Mutating a nanobody against a Chloroflexota serine protease

The target is a serine protease from Chloroflexota, possibly a single domain of it: MPNIIERVNRDMDRVIERVWESLVQIRNGFGAGAGTVWHPAGLIITNAHVLGAHGLTVTLRDGRTFPARVLAADRARDVAAIAVEASGLPTITLGDSRRLEPGQWVTAVGHPWGVTGAATAGIITGAGVALPEAPGLGREWIATDLHLRPGHSGGPLVDSEGRLVGINTIMAGPNVGLAIPAHVIVAFLQQALGSRAGVAPGSRAA

The starting nanobody, numbered sequentially like the target, is: DVQLQESGGGLVQAGGSLRLSCAASGSVSDFAAMGWWRQAPGKEREFVARIAKFHPDKLADSVKGRFTISIDSAENTLALQMNRLKPEDTAVYYCFADDKGRYWGQGTQVTVSS

Backbone model:
Amino acid sequence: MPNIIERVNRDMDRVIERVWESLVQIRNGFGAGAGTVWHPAGLIITNAHVLGAHGLTVTLRDGRTFPARVLAADRARDVAAIAVEASGLPTITLGDSRRLEPGQWVTAVGHPWGVTGAATAGIITGAGVALPEAPGLGREWIATDLHLRPGHSGGPLVDSEGRLVGINTIMAGPNVGLAIPAHVIVAFLQQALGSRAGVAPGSRAA
Amino acid sequence: DVQLQESGGGLVQAGGSLRLSCAASGSVSDFAAMGWWRQAPGKEREFVARIAKFHPDKLADSVKGRFTISIDSAENTLALQMNRLKPEDTAVYYCFADDKGRYWGQGTQVTVSS
Repeated sequence: MPNIIERVNRDMDRVIERVWESLVQIRNGFGAGAGTVWHPAGLIITNAHVLGAHGLTVTLRDGRTFPARVLAADRARDVAAIAVEASGLPTITLGDSRRLEPGQWVTAVGHPWGVTGAATAGIITGAGVALPEAPGLGREWIATDLHLRPGHSGGPLVDSEGRLVGINTIMAGPNVGLAIPAHVIVAFLQQALGSRAGVAPGSRAA
Repeated sequence: DVQLQESGGGLVQAGGSLRLSCAASGSVSDFAAMGWWRQAPGKEREFVARIAKFHPDKLADSVKGRFTISIDSAENTLALQMNRLKPEDTAVYYCFADDKGRYWGQGTQVTVSS
């Protein structure tokens, strides 16, 4: 029977592969960032700083490329919602970013420097409004020990089951990665888009 | 997979109005887009109007100001209000919905007499 290390490695590979289904590459005329598919009708979440002065182009996991519209942005929280004219897209599964604990395993997934599917794993070091790593005026953050690269911006930060707990944003220092908590993104979407966004990624009336 | 059924077509005099409806087997609010195309005898299908979940409504130039597209969430239908109809609006009108792919209704005839 496989040892515990081999089982953990296989489980991580499956999680990353599923997360990659909801990952998109975003080009803004100057460079590339990542985005996370939130709704099958083409709603994508990214960072506000990934939005360039020029038009946005989104490349889906299946290789199709679309121009994107900016639906809303919150520059203070560094979150943005964009849309492409596509349907039937695989979406990220929502986790519980309000129950994060220091030491919890997480994985950041993105497109560093145009290379598909880069992933880096580590732990939560803190979450909340008064983090030493990211002092902000009432802003909620997730702090990690991850080494985020420029291509991780806008991509998903997931728990051990591949569920979204945050959206990667910036590196605050050596081995200090910051992410926007998923519950902050839900609130942003509800405020900016209302019922069009739904309550959670991929939510449908069952 | 998606079933679409148009209704509301018929014969109307020029200058009159008609309201088309399209019923869907799934929730109309869940589709990426819904809309209408039409086909006159001997012509290719032409775009009429589209409503989309995350994009502005679109109407063909030939119908702007006369047609209005909307979704009735209570009835779970797509509607096309057609005012100031002209003989050139005579066509079979097809409802479509975009989900995993594009699905079409069977069409409803609209005939505008002079």

Every structure and effect described here is a prediction, and none rests on a binding measurement.

With the starting nanobody as the reference, what does D99L do in CDR3? The design comes out behind in the prediction. The binder's Asp99 hydrogen-bonds through its backbone to the target's Ser87, whereas Leu99 makes a backbone bond with neighbouring Gly88. Leucine gains no packing of its own, which suggests that this loop region of the target offers little to a hydrophobic side chain.

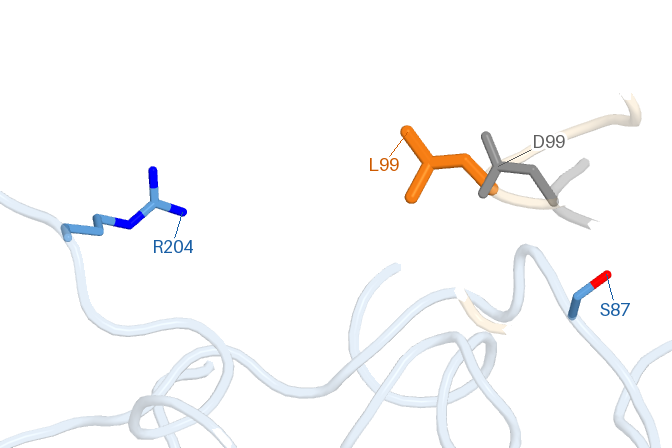
D99L near the target's Ser87 and Arg204, with the old side chain in gray, the new one in orange and target residues in blue. Here and below, any dashes link polar atoms that lie close in one sampled model; only those that persist from model to model count as bonds in the text.

How does K100H, one position along, compare? The prediction is essentially level, and the reference stays. The binder's Lys100 only grazes the target's Gly88, while histidine rests against it. Glycine has no side chain to pack around, so the closer contact may be worth little.

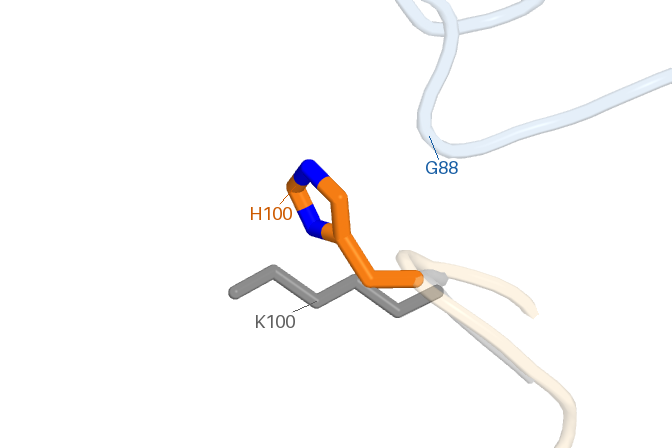
K100H beside the target's Gly88.

What happens with F54G in CDR2? The predicted effect is strongly negative. The binder's Phe54 lies against the target's His39, Ala41, Leu43, Leu71 and Arg196, a largely nonpolar patch drawn from strands, a loop and a helix. With glycine, no reliable binding pose emerges, probably because nothing is left to cover that patch.

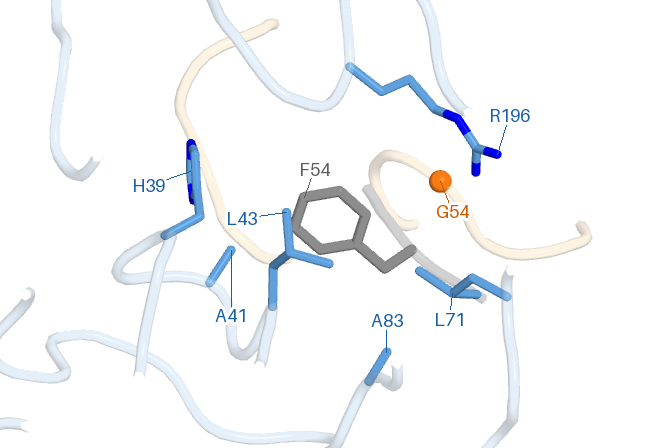
F54G laid onto the reference pose, with the target's His39, Ala41, Leu43, Leu71, Ala83 and Arg196.

Back in CDR3, how does D99Y fare? It comes out far behind in the prediction. Aspartate's backbone bond to the target's Ser87 gives way to a complex that cannot be placed with confidence. Taken with leucine, this suggests that the position prefers a small acidic residue to a larger neutral one.

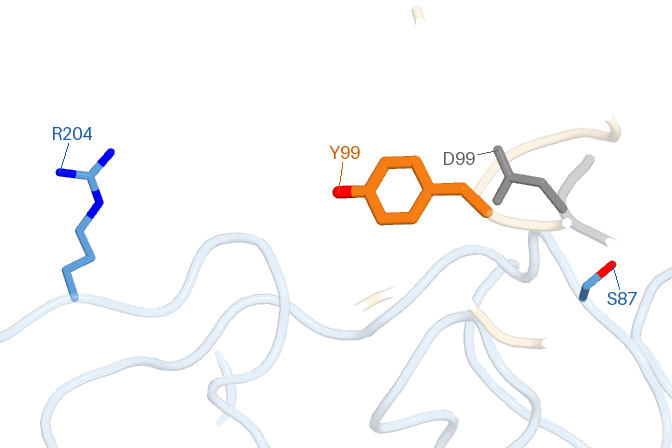
D99Y with the target's Ser87 and Arg204.

What is the effect of F54N? The predicted effect is large and negative, and the pose becomes uncertain. Asparagine restores some of the volume that glycine lacks, but its short polar amide is presumably a poor substitute for a ring against the target's Leu43 and Leu71.

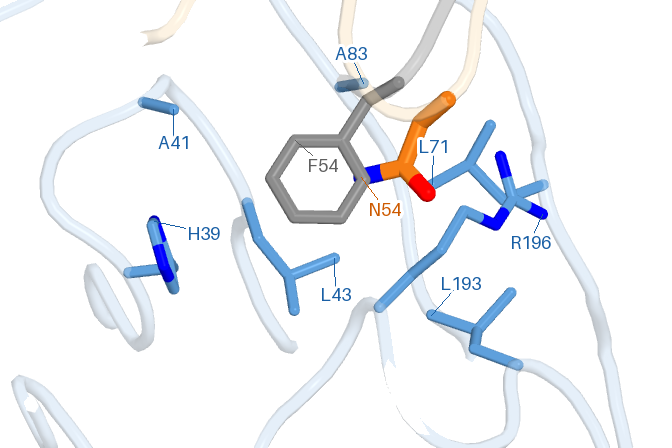
F54N laid onto the reference pose, among target residues including His39, Leu43, Leu71 and Arg196.

Where does P56Q, also in CDR2, leave the design? Far behind in the prediction, without a dependable pose. The binder's Pro56 packs against Arg69 on a target strand. Proline also restricts the backbone, so glutamine may both give up that contact and loosen the loop carrying Phe54.

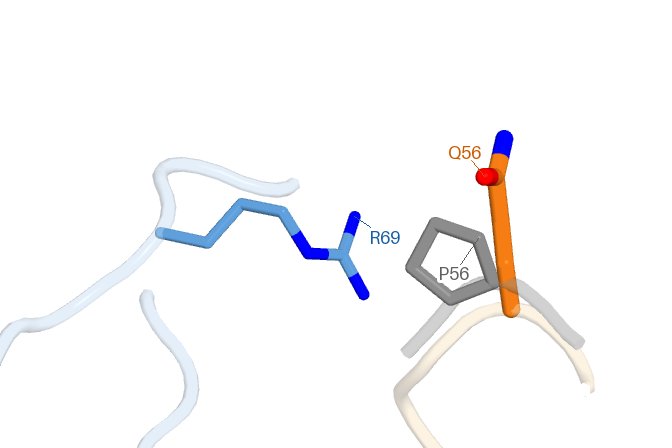
P56Q next to the target's Arg69.

What does D30S change in CDR1? The design comes out behind in the prediction. The binder's Asp30 has no consistent partner on the target in this reference, yet the serine variant has no trustworthy pose. The contacts do not explain the result.

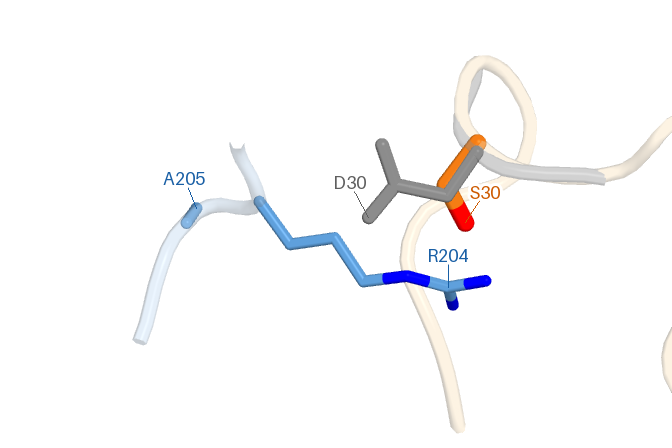
D30S laid onto the reference pose, near the target's Arg204 and Ala205.

How does R50H in CDR2 turn out? Its predicted effect is strongly negative, with no settled pose. The binder's Arg50 forms a salt bridge with Glu85 in a target loop. Histidine is shorter and mostly uncharged at neutral pH, so it probably cannot keep that pairing.

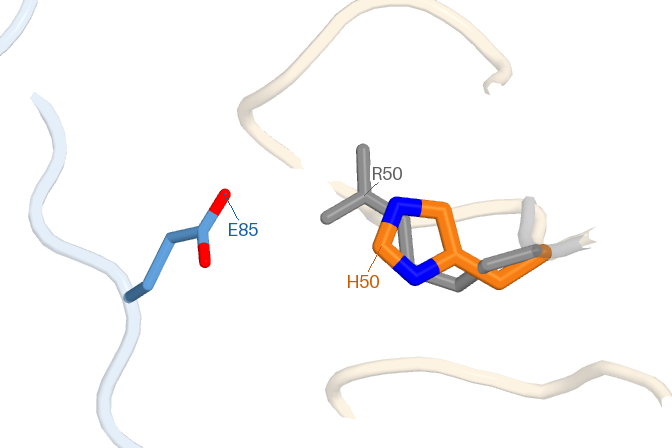
R50H laid onto the reference pose, with the target's Glu85.

What follows from D98E, which lengthens a CDR3 side chain by one carbon? The predicted effect is negative. Both acids merely brush the target's Ser87, and the changes lie elsewhere. The binder's Asp30 gains a salt bridge with the target's Arg204 and Phe54 a backbone hydrogen bond to the target's Arg69, while the binder's Ala32 loses its packing on Ser87. New polar contacts evidently do not guarantee a better prediction.

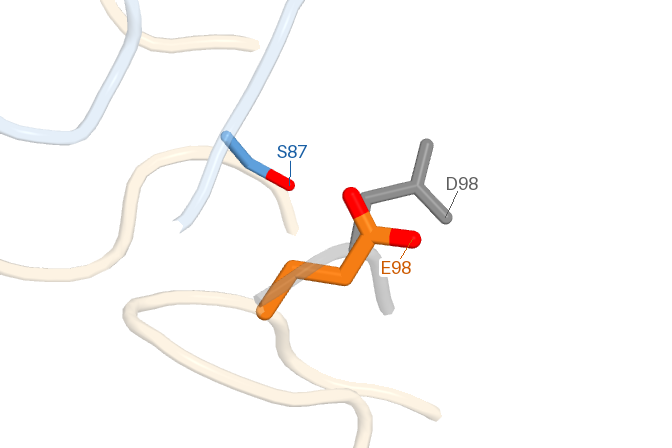
D98E beside the target's Ser87.

How does the nanobody respond to F54A? It comes out far behind in the prediction, again lacking a credible pose. Alanine is nonpolar, but a methyl group cannot stretch from the target's His39 to Leu71. The three substitutions here together suggest that the patch needs a side chain that is both large and hydrophobic.

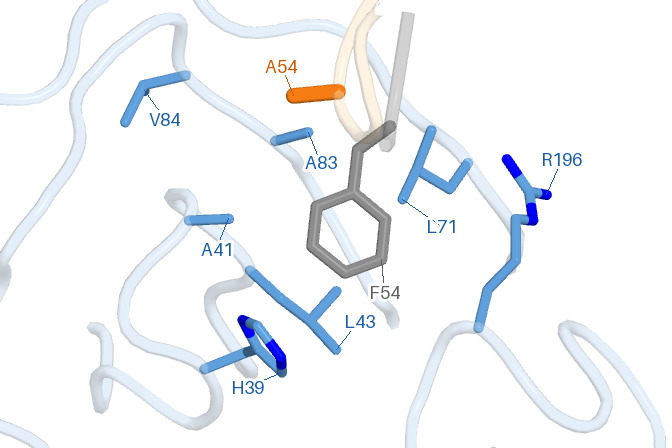
F54A laid onto the reference pose, among target residues including His39, Leu43, Leu71 and Arg196.

And what of R50N? The predicted effect is heavily negative, and no pose is well supported. Asparagine can donate hydrogen bonds but has neither arginine's length nor its charge. As with histidine, loss of the salt bridge to the target's Glu85 is the likely cause.

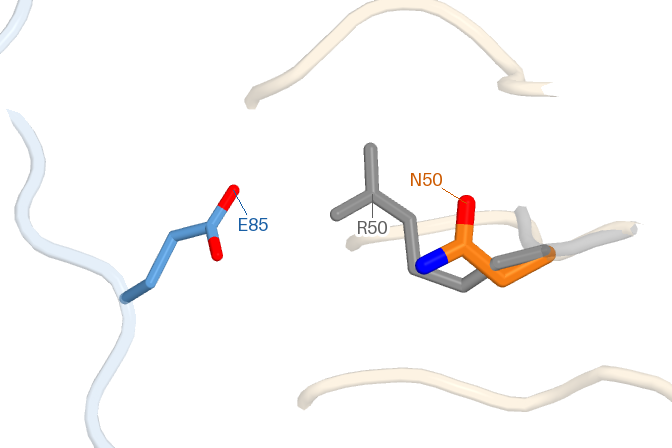
R50N laid onto the reference pose, with the target's Glu85.

What does D98G do? This design falls far behind in the prediction and has no dependable pose. The binder's Asp98 hardly reaches the target's Ser87, so direct contact cannot account for that. Since glutamate also does worse, aspartate may help hold CDR3 in shape.

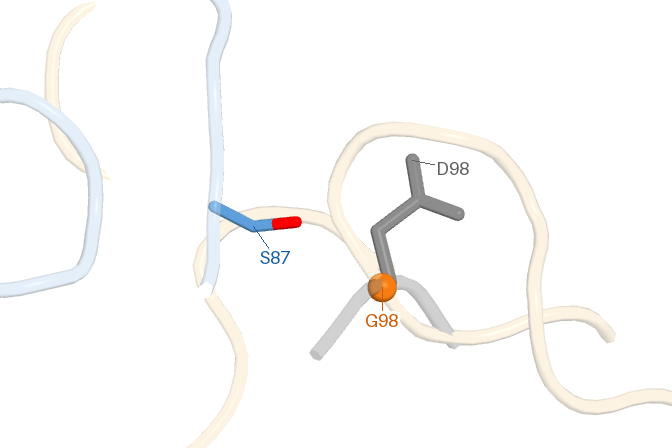
D98G near the target's Ser87.

How does K53I in CDR2 compare with the reference? It comes out ahead in the prediction. The binder's Lys53 packs on the target's His39 and Ala41 and hydrogen-bonds through its backbone to Arg196, in a target helix. Isoleucine keeps that bond and packs on Arg196 instead, while the binder's Asp99 loses its bond to Ser87. Removing a positive charge beside an arginine, and offering a nonpolar surface to its hydrocarbon stem, plausibly explains the gain. The K53I design becomes the reference.

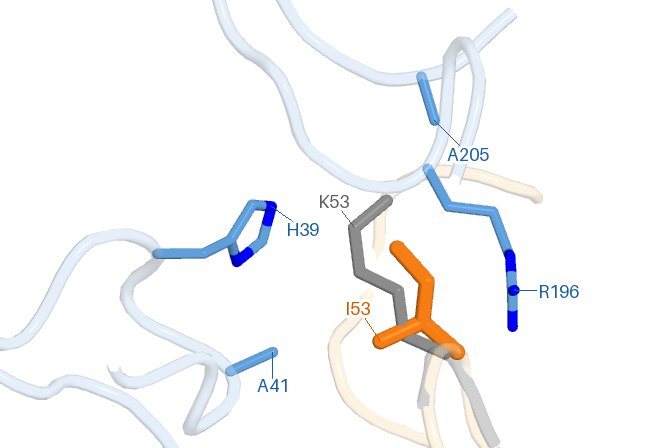
K53I with the target's His39, Ala41, Arg196 and Ala205.

On this background, what is the effect of D30R? The predicted effect is negative. In the new reference, the binder's Asp30 packs on the target's Arg204 and hydrogen-bonds to the backbone of Ala205. Arg30 makes only glancing contact with the target's His39, and the pose shifts. Repulsion from Arg204 may contribute, though the earlier result with neutral serine hints that losing the acid is itself costly.

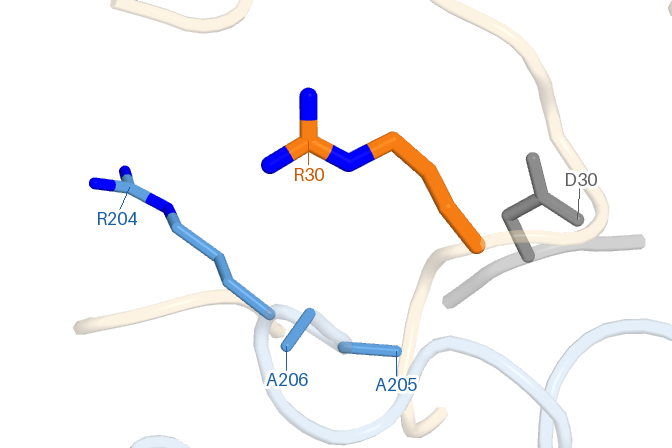
D30R near the target's Arg204, Ala205 and Ala206.

What happens when A32Y is made in CDR1? The design comes out far behind in the prediction. The binder's Ala32 fits against Ala41 and Ser87, on two target loops, and with tyrosine no convincing pose is found. A space that suits a methyl group probably cannot take a ring.

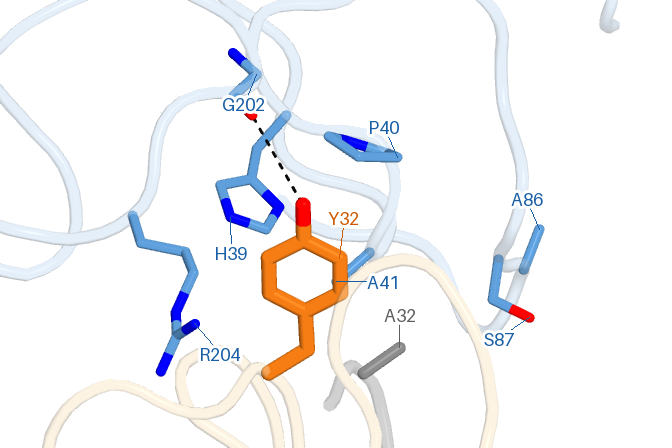
A32Y among target residues including Pro40, Ala41, Ala86 and Ser87.

How does A32L fare at the same site? The predicted effect is again strongly negative, and the pose is unresolved. Leucine is nonpolar like alanine, so size is the likelier problem. Both replacements may hold CDR1 away from the target's Ala41 and Ser87.

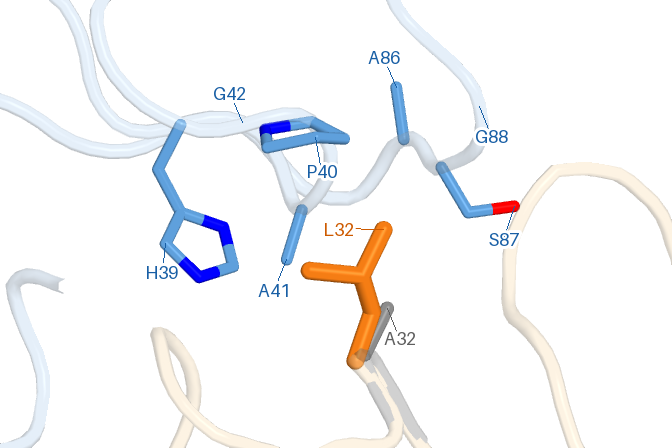
A32L laid onto the reference pose, among target residues including Pro40, Ala41, Ala86 and Ser87.

What does H55Y do in CDR2? It lands far behind in the prediction. The binder's His55 packs along the target's Ala83, Val84 and Glu85 and hydrogen-bonds to the backbone of Val84. Tyrosine yields no reliable pose, so there are no new contacts to interpret, but its hydroxyl-tipped ring may be too long for the site.

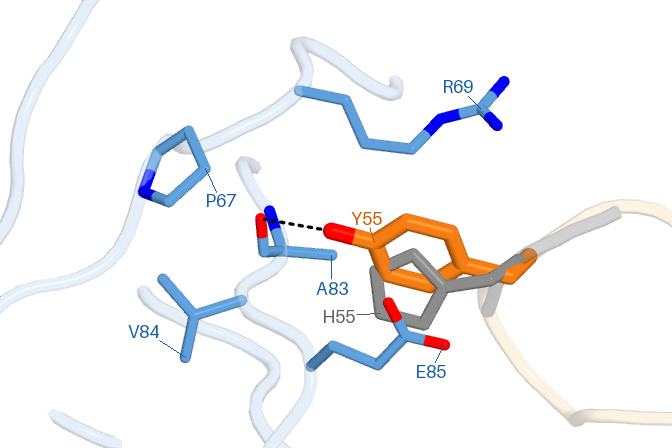
H55Y with the target's Pro67, Arg69, Ala83, Val84 and Glu85.

And how does H55F compare? The predicted effect is positive. Phenylalanine gives up histidine's hydrogen bond to the target's Val84, keeps the packing on Ala83, Val84 and Glu85, and adds Arg69. The binder's Asp99 also regains its backbone bond to Ser87. A nonpolar ring across these strands seems worth more than the lost bond, and the contrast with tyrosine points to the hydroxyl as that residue's liability. H55F is kept.

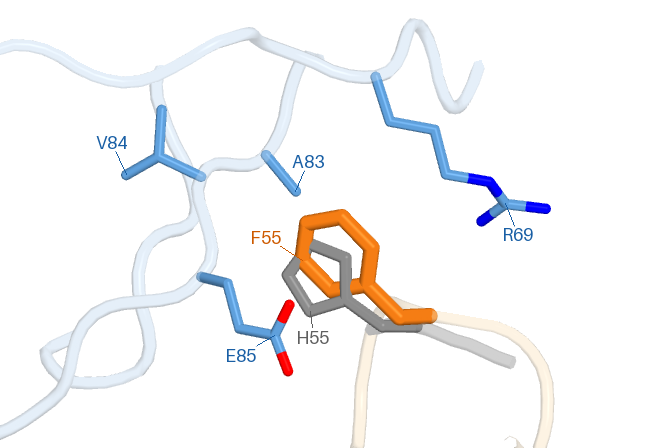
H55F with the target's Arg69, Ala83, Val84 and Glu85.

The best design overall carries K53I and H55F. It comes out far ahead of the starting nanobody in the prediction, although its modelled interface is only moderately certain. Its sequence is: DVQLQESGGGLVQAGGSLRLSCAASGSVSDFAAMGWWRQAPGKEREFVARIAIFFPDKLADSVKGRFTISIDSAENTLALQMNRLKPEDTAVYYCFADDKGRYWGQGTQVTVSS

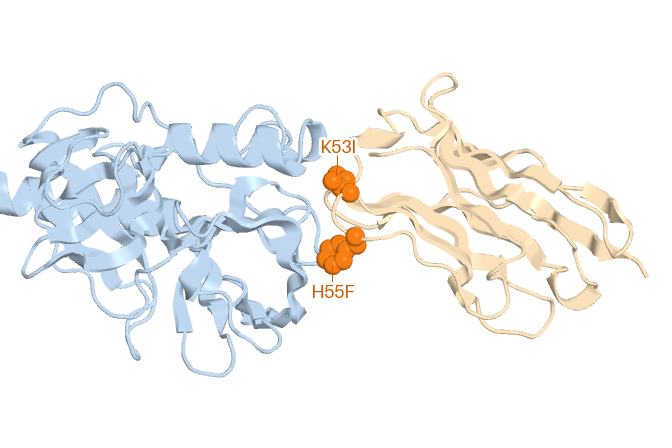
The whole final complex, with the target in pale blue, the binder in pale orange and the side chains that differ from the start as orange spheres.

What, then, does this target want from a binder? The predictions favor a hydrophobic stretch in CDR2. Phe54 covers the target's His39, Ala41, Leu43, Leu71, Ala83 and Arg196. On one side of it, Ile53 packs on the target's Arg196, and on the other, Phe55 lies over Arg69 and Ala83 to Glu85, followed by Pro56 against Arg69. Nearby, the binder needs a long, positive side chain at position 50 for the target's Glu85, and a very small one at position 32 against Ala41 and Ser87.

Around that core, the predictions favor keeping the binder's aspartates. In the final model, Asp30 makes a backbone hydrogen bond to the target's Arg204, and Asp99 forms a salt bridge with that arginine as well as backbone bonds to Ser87 and Gly88. Asp98 seems to matter indirectly, while position 100 takes lysine or histidine about equally well. The changes to avoid are a small or polar residue at 54, a short neutral one at 50, added bulk at 32 or 99, tyrosine at 55, and glutamine in place of Pro56.